Interviewer: A tryptophan sits amid leucines and alanines on a largely helical face of our target, dihydropteroate synthase from Acidimicrobiales.

The target reads: MATLTVMGIVNVTPDSFSDGGSYLDADDAVAHGLRLVAEGADVIDVGGESTRPGAEPVSVDAELARVLGVVEQLSEKVTVSIDTRHEAVARAAVAAGATILNDVGASLGRVAADLGVGWVAMHSPADPSVMARHVHYVDVVDEVTSSLVDAAEDALSAGAPRVWIDPGIGFGKDLDGNLDLLAHLDQLVTTGWPVALGTSRKSSLGILSGQADRLIDPAAFDPPTEDRLEASLATAVWAATAGVEMLRVHDVALTVEAIAAARGTNFIHDGALASHYTVKEC

The starting minibinder, 69 residues long, reads: MKILELLEKKKKNAKEPTKELIQFLILLFEYVEKDDGETEEKREEYEQAAEIILEYIDKLDKRRKEKKK

Modelled complex:
Amino acid sequence: MATLTVMGIVNVTPDSFSDGGSYLDADDAVAHGLRLVAEGADVIDVGGESTRPGAEPVSVDAELARVLGVVEQLSEKVTVSIDTRHEAVARAAVAAGATILNDVGASLGRVAADLGVGWVAMHSPADPSVMARHVHYVDVVDEVTSSLVDAAEDALSAGAPRVWIDPGIGFGKDLDGNLDLLAHLDQLVTTGWPVALGTSRKSSLGILSGQADRLIDPAAFDPPTEDRLEASLATAVWAATAGVEMLRVHDVALTVEAIAAARGTNFIHDGALASHYTVKEC
Amino acid sequence: MKILELLEKKKKNAKEPTKELIQFLILLFEYVEKDDGETEEKREEYEQAAEIILEYIDKLDKRRKEKKK
Repeated sequence: MATLTVMGIVNVTPDSFSDGGSYLDADDAVAHGLRLVAEGADVIDVGGESTRPGAEPVSVDAELARVLGVVEQLSEKVTVSIDTRHEAVARAAVAAGATILNDVGASLGRVAADLGVGWVAMHSPADPSVMARHVHYVDVVDEVTSSLVDAAEDALSAGAPRVWIDPGIGFGKDLDGNLDLLAHLDQLVTTGWPVALGTSRKSSLGILSGQADRLIDPAAFDPPTEDRLEASLATAVWAATAGVEMLRVHDVALTVEAIAAARGTNFIHDGALASHYTVKEC
Repeated sequence: MKILELLEKKKKNAKEPTKELIQFLILLFEYVEKDDGETEEKREEYEQAAEIILEYIDKLDKRRKEKKK
């Protein structure tokens, strides 16, 4: 039975649809992170810049101001991941207590190695304009897998203690590419690198849902800003079945419940701090 | 694949957002079927996962009704 790490998301951004204004207060962000831990999160992923396709850039100084206090406080109680693409933010967050770099664009592997921390290498096109136009792939599964394995091998050789590979669902892929990657997550797993996946809720699932709707009604628009809980739970169960080892999610309690049901574990989390007896350490 | 027949049947009577989810699962299983290298064990695992997902559709619908705005 594969070990599963649940990474709960804390966005400290004015752009967050769930809580743009409230999460700019560090105490509110910390309280949210602690609620996610009580729901069953093993890691809290803290981000101060939206990494959705098309998001506006945030200055390094602004990003730092948003995340450092939150990272410092949460890292006293739980494993913290920093969601950033900027080396300066990564280094400061690790100094504040983060032990994982969650890296859209897979550019910080050497930084993770230098700092002696874990690295989540997510596949995405480097050019934001290319992401908006969907990069063409000959074989998206082979190309994404090869790119991630090369990055992971380089980071491991440089001294990174732990690397996850993440195919980046919704980042620069068309409908066929996203479906192909989801259908072949077990191919990524068979590389021997632990696989991480984040399809929770908003931009990735909204894009994928809109792409699927247009197969039925070509005039369909992408879904509005509405929550996509059902698809989030479905992809979480699917990914766990394929042997994915890390899930990045907004809805921790429901995801933990769904995964426990799929694996035949009747684990119910009722307290402020819950533990997964067989999911985390087997 | 029997799961595709089940999903198509459930889609006929489904409403949004459940119908959208079922269509997504249909597309995903069509990709699983296209892979001639798939083992029977992999196919069975994904079919079981789909059945569990469908069970949680009802849970999600009930929770949405309880949280009506």

How do they meet?

Designer: Mainly through the binder's second and third helices, which both touch that tryptophan, Trp238. Residues numbered above 69 are always the target's, and the rest we discuss are the binder's. All structures and binding outcomes here are computed, not measured. Each mutant is compared with the reference, the best design so far.

Interviewer: Leu21, on the second helix, grazes the target's Glu230, Ala231 and Ala234. Would Leu21 to Ala make the binder better?

Designer: Probably, yes, and this mutant becomes the reference. Alanine settles against Glu230 and Ala231, while Phe24 trades Leu182 for Ser209 and Ala231. A smaller side chain may let the helix seat more snugly.

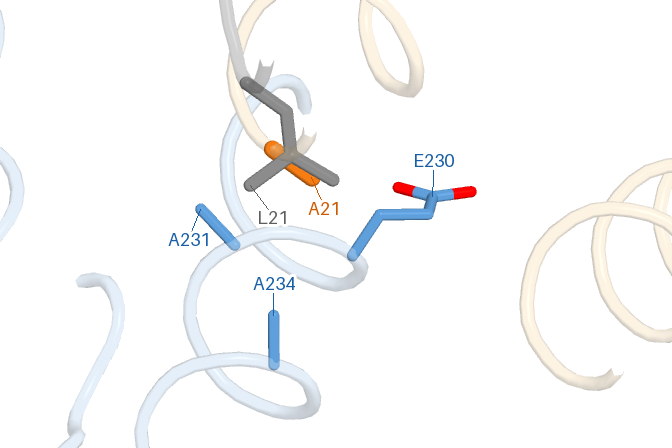
Leu21 to Ala beside Glu230, Ala231 and Ala234, with the old side chain gray, the new one orange and target residues blue. Dashes in these pictures mark polar contacts in a single prediction; only those that persist from model to model count as bonds in the text.

Interviewer: Leu28 rests on Leu179, Leu182 and Trp238, and Glu38, in a loop, lies near the similarly charged Asp186. How do Leu28 to Val and Glu38 to Arg together affect affinity?

Designer: Predicted affinity drops sharply. Valine exchanges Leu179 for Ala183, and arginine hydrogen-bonds to His184 and the backbone of Ala183. Losing leucine's reach may outweigh those bonds, but either mutation could be responsible.

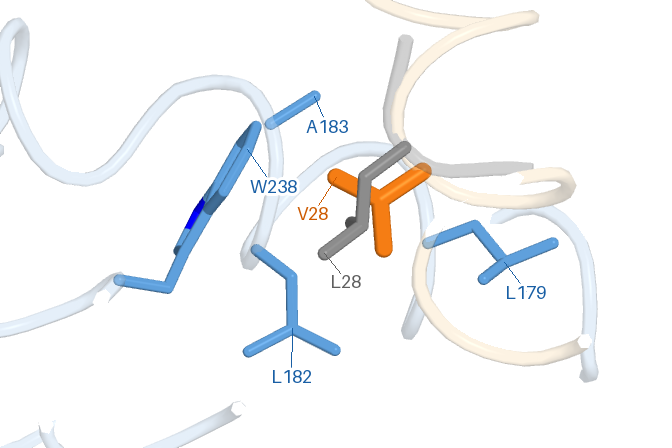
Leu28 to Val among Leu179, Leu182, Ala183 and Trp238.

Interviewer: Leu27 leans on the target's Leu179. Would Leu27 to Ser compromise the binder's hold?

Designer: Yes, severely, the prediction says. Serine still touches Leu179, but a small polar group probably covers it poorly.

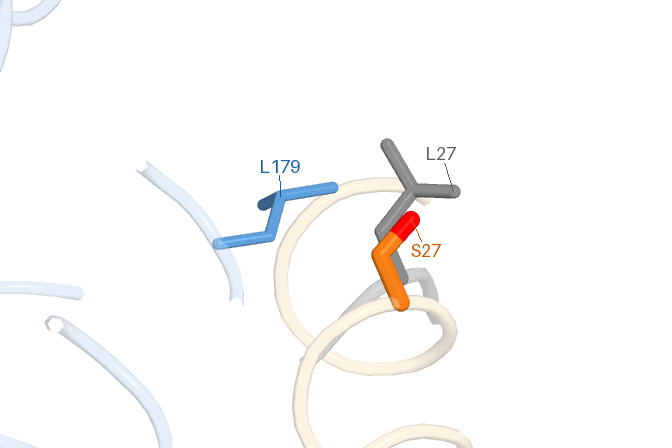
Leu27 to Ser next to Leu179.

Interviewer: On the third helix, Leu60 only brushes Leu229, Leu233 and Leu254. Would Leu60 to Lys be an improvement?

Designer: Probably not; it looks far worse. No reliable bound arrangement emerges, so there are no new contacts to describe. A charge may be unwelcome among those leucines.

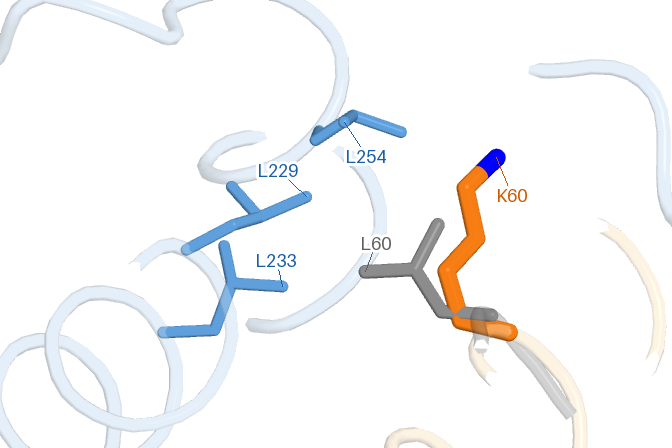
Leu60 to Lys with Leu229, Leu233 and Leu254.

Interviewer: Ala49 lightly touches Val237 and Thr241. What does Ala49 to Tyr do to affinity?

Designer: Computed affinity falls a long way. Tyrosine presses on Thr241, while on the second helix Phe24 shifts and Tyr31 loses Ala183. The ring may be too bulky, nudging the binder out of position.

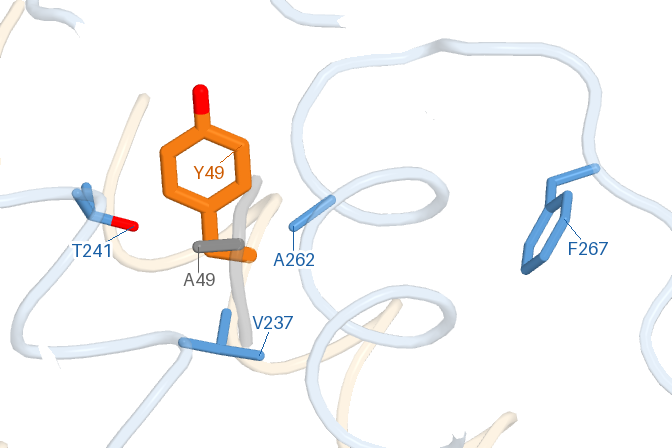
Ala49 to Tyr near Val237, Thr241, Ala262 and Phe267.

Interviewer: Back to the leucine lying against Leu179. Would Leu27 to Gln loosen the hold?

Designer: Yes, the modelled hold is weaker. Glutamine keeps that contact, as serine does, which suggests that Leu179 needs a nonpolar partner and that touching alone is insufficient.

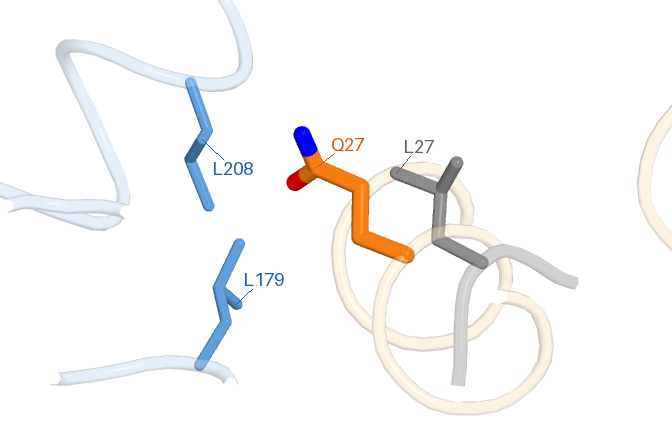
Leu27 to Gln beside Leu179 and Leu208.

Interviewer: Gln48 has no consistent target contact, and Ala49 skims Val237 and Thr241. Would Gln48 to Phe with Ala49 to Trp help?

Designer: Probably not; the mutant looks much worse and cannot be placed with confidence. Crowding at position 49 would fit the tyrosine result, though the mutation at 48 may contribute.

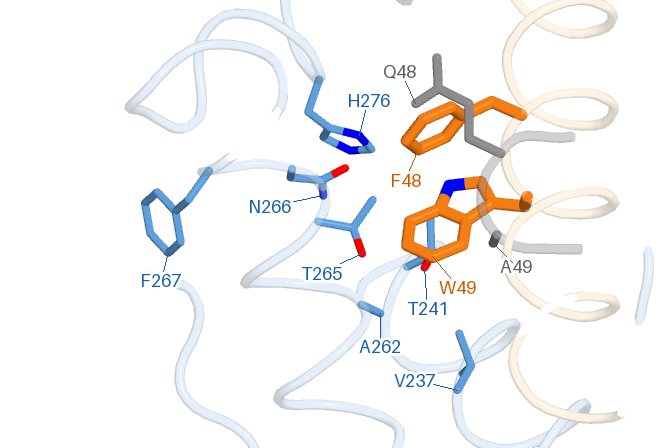
Gln48 to Phe and Ala49 to Trp, with target residues including Val237, Thr241 and Phe267.

Interviewer: Glu45 just reaches Thr241. How does affinity respond to Glu45 to Arg?

Designer: It is predicted to decrease greatly. Arginine only grazes Thr241 and Phe267, and Ile53 loses Leu233. Those small changes don't explain so large a drop.

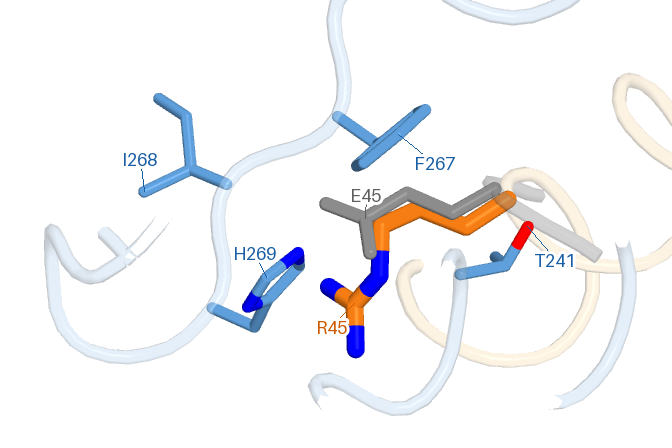
Glu45 to Arg near Thr241, Phe267, Ile268 and His269.

Interviewer: Phe24 nestles against Leu208, Ser209 and Ala231. Would Phe24 to Gln compromise the hold?

Designer: Yes, the expected loss is large. Glutamine hydrogen-bonds to Thr235 but gives up the ring's packing. That bond probably cannot repay the lost hydrophobic contact.

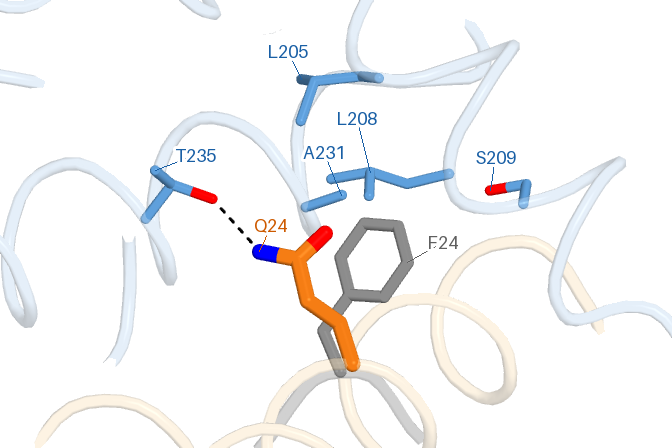
Phe24 to Gln among Leu208, Ser209, Ala231 and Thr235.

Interviewer: Take Glu45 again, at the edge of Thr241. Would Glu45 to Leu make a better binder?

Designer: Probably not; it looks unchanged, so the reference keeps glutamate. Leucine makes fuller contact with Thr241 to no evident benefit. The negative charge itself seems dispensable, so its loss is unlikely to explain the arginine result.

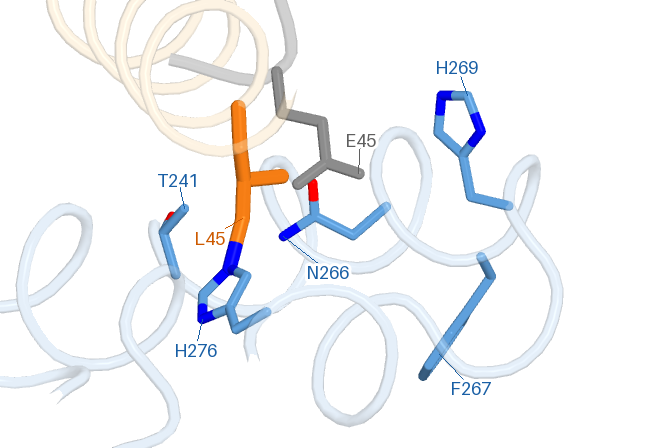
Glu45 to Leu near Thr241, Phe267 and His269.

Interviewer: Ile53 sits on Leu233, Ala234 and Val237. What is the effect of Ile53 to Phe?

Designer: Predicted affinity increases, and Phe53 joins Ala21 in the reference. The ring lies on Leu233 and Ala234, without the Val237 contact, and Leu25 now meets Ala234. The broader side chain may fill this nonpolar patch better.

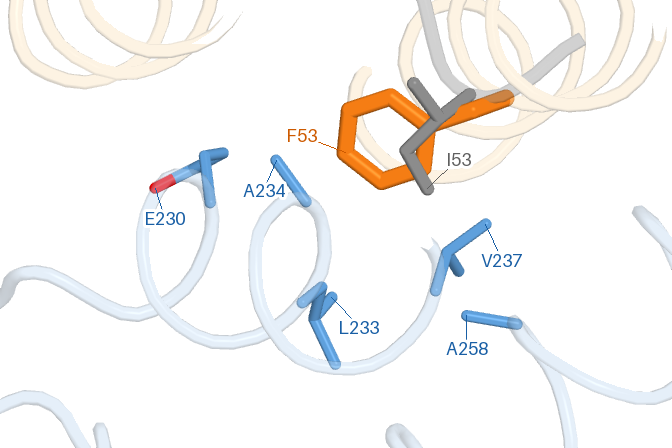
Ile53 to Phe beside Leu233, Ala234 and Val237.

Interviewer: In this reference Phe24 touches Leu205, Leu208 and Ala231, while Phe53 covers Leu233 and Ala234. Would Phe24 to Arg plus Phe53 to Tyr weaken the hold?

Designer: Yes, the predicted hold is far weaker, with no dependable bound structure. Both mutations bring polar groups to nonpolar surfaces. The glutamine result makes position 24 a suspect, but the effects aren't separated.

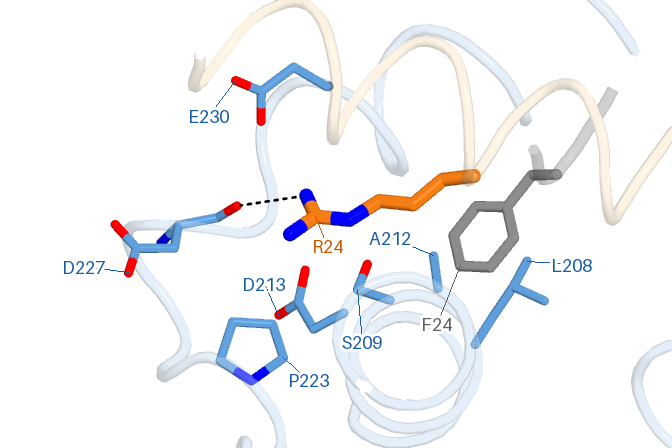
Phe24 to Arg, with target residues including Leu208, Ser209, Asp213 and Asp227.

Interviewer: Glu38 still lies near Asp186, and Ile52 contacts Ala262. Would Glu38 to Val with Ile52 to Leu improve the binder?

Designer: Probably, yes, and both pass into the reference. Valine brushes Ala183, His184 and Asp186, and leucine keeps Ala262. Elsewhere Leu28 gains Ala183, Ala49 settles on Thr241 and Phe53 reaches Val237. Relief of charge repulsion or a better fit at 52 could explain it; neither mutation can take sole credit.

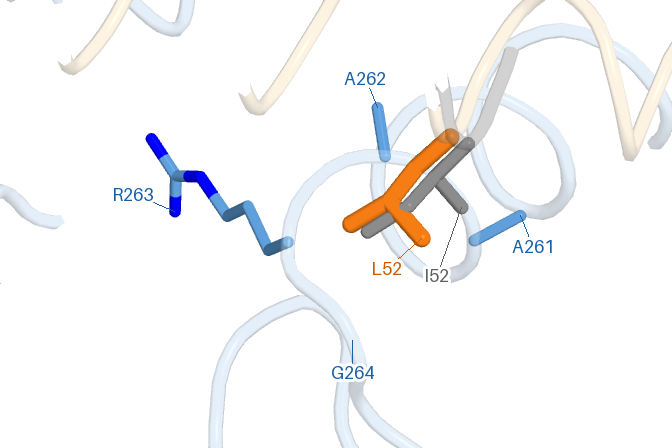
Ile52 to Leu beside Ala261, Ala262, Arg263 and Gly264.

Interviewer: Thr18 grazes Glu230, and Val32 rests on Trp238. How do Thr18 to His and Val32 to Gln change affinity?

Designer: Computed affinity shows no discernible change, so neither is kept. Histidine hydrogen-bonds to Glu230, and glutamine stays against Trp238. The new bonds may merely replace bonds to water, or the mutations may offset each other.

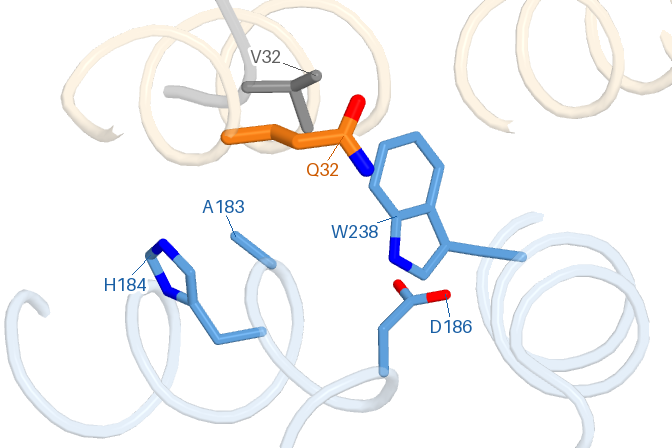
Val32 to Gln near Ala183, His184, Asp186 and Trp238.

Interviewer: Leu28 now touches Leu182, Ala183 and Trp238, and Leu52 touches Ala262. Would Leu28 to Arg with Leu52 to Asp compromise the hold?

Designer: Yes, it is expected to suffer badly. Arginine hydrogen-bonds to Thr235 and keeps Trp238 but leaves Leu182 and Ala183, while aspartate remains on Ala262. Partly burying either charge is probably costly.

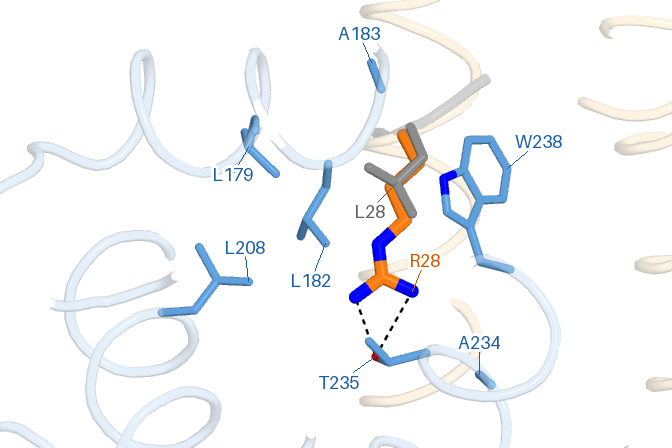
Leu28 to Arg among Leu182, Ala183, Thr235 and Trp238.

Interviewer: Tyr31 hydrogen-bonds to Asp176 and lies over Leu179, Asp180 and Ala183. Tyr56 hydrogen-bonds to Glu257 and lies along it, Ala258 and Ala261. Would Tyr31 to Lys with Tyr56 to Phe be better?

Designer: Probably not; it looks about the same, and both tyrosines stay. Each replacement preserves the packing. Lysine forms salt bridges with Asp176 and Asp180, while phenylalanine lacks the bond to Glu257. Packing may matter more than the hydroxyls, unless a gain hides a loss.

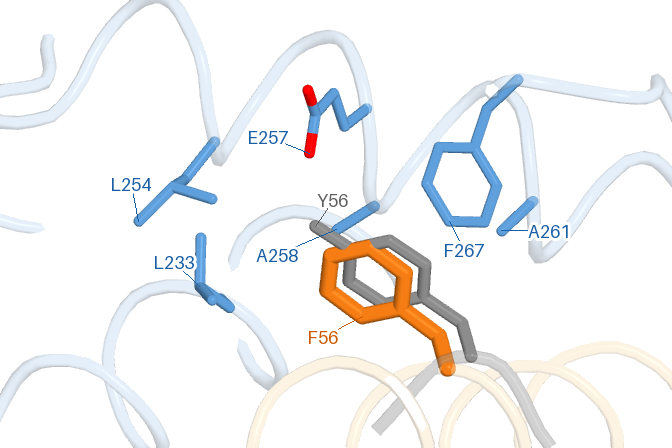
Tyr56 to Phe beside Glu257, Ala258 and Ala261.

Interviewer: Phe24 currently contacts Leu208, Ser209 and Ala231. What does Phe24 to Leu do to affinity?

Designer: Predicted affinity is about level, so phenylalanine remains. Leucine fits against Leu205, Leu208 and Ala231. Elsewhere Lys11 gains a salt bridge with Asp213, and Tyr31 loses its bond to Asp176. Set beside glutamine and arginine, this suggests position 24 needs hydrophobic bulk, though not necessarily a ring.

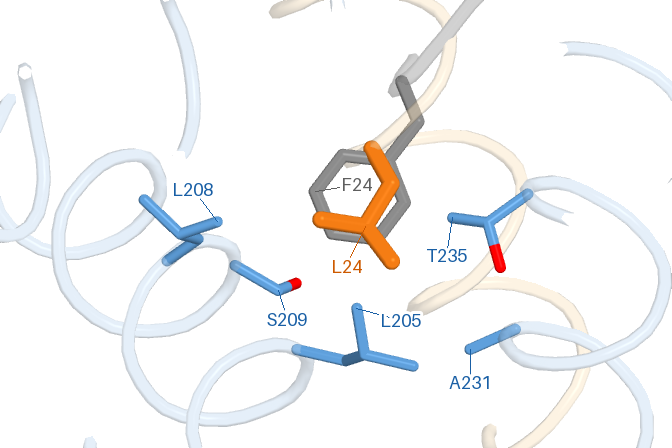
Phe24 to Leu among Leu205, Leu208, Ser209 and Ala231.

Interviewer: Which design comes out best overall?

Designer: The one carrying Leu21 to Ala, Glu38 to Val, Ile52 to Leu and Ile53 to Phe. It is predicted to be far better than the start, with a confidently modelled interface.

It reads: MKILELLEKKKKNAKEPTKEAIQFLILLFEYVEKDDGVTEEKREEYEQAAELFLEYIDKLDKRRKEKKK

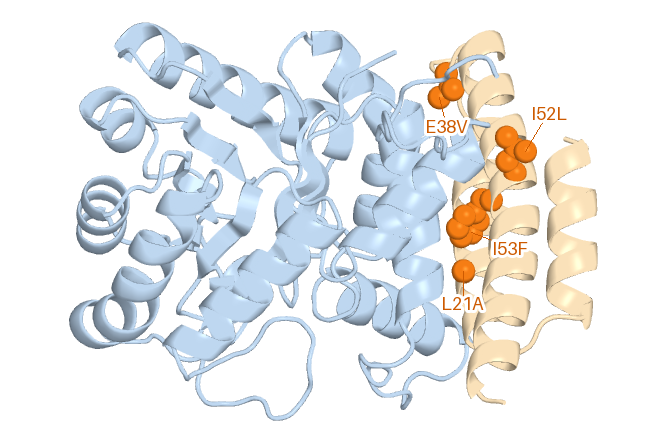
The whole final complex, with the target pale blue, the binder pale orange and side chains that differ from the start as orange spheres.

Interviewer: So what does this target want from a binder?

Designer: The predictions favor a closely fitted hydrophobic face across two helices. On the second helix, that means a small residue at 21 against Ala231, phenylalanine or leucine at 24 against Leu208, and leucines at 27 and 28 for Leu179, Leu182 and Trp238. Phe29, Val32 and Tyr46 also surround that tryptophan. On the third helix, they favor alanine at 49, phenylalanine at 53 over Leu233 and Ala234, and leucine at 60. Leucine at 52 and valine in the loop at 38 are supported only as a pair.

Salt bridges border this face, from Glu20 to Arg228, Arg63 to Glu257 and Arg64 to Glu230, though no mutant tests them.

The predictions argue against polar or charged replacements at 24, 27 and 60, large rings at 49, arginine at 45 and, less certainly, shortening or charging position 28. They give no support to trading nonpolar packing for a new hydrogen bond.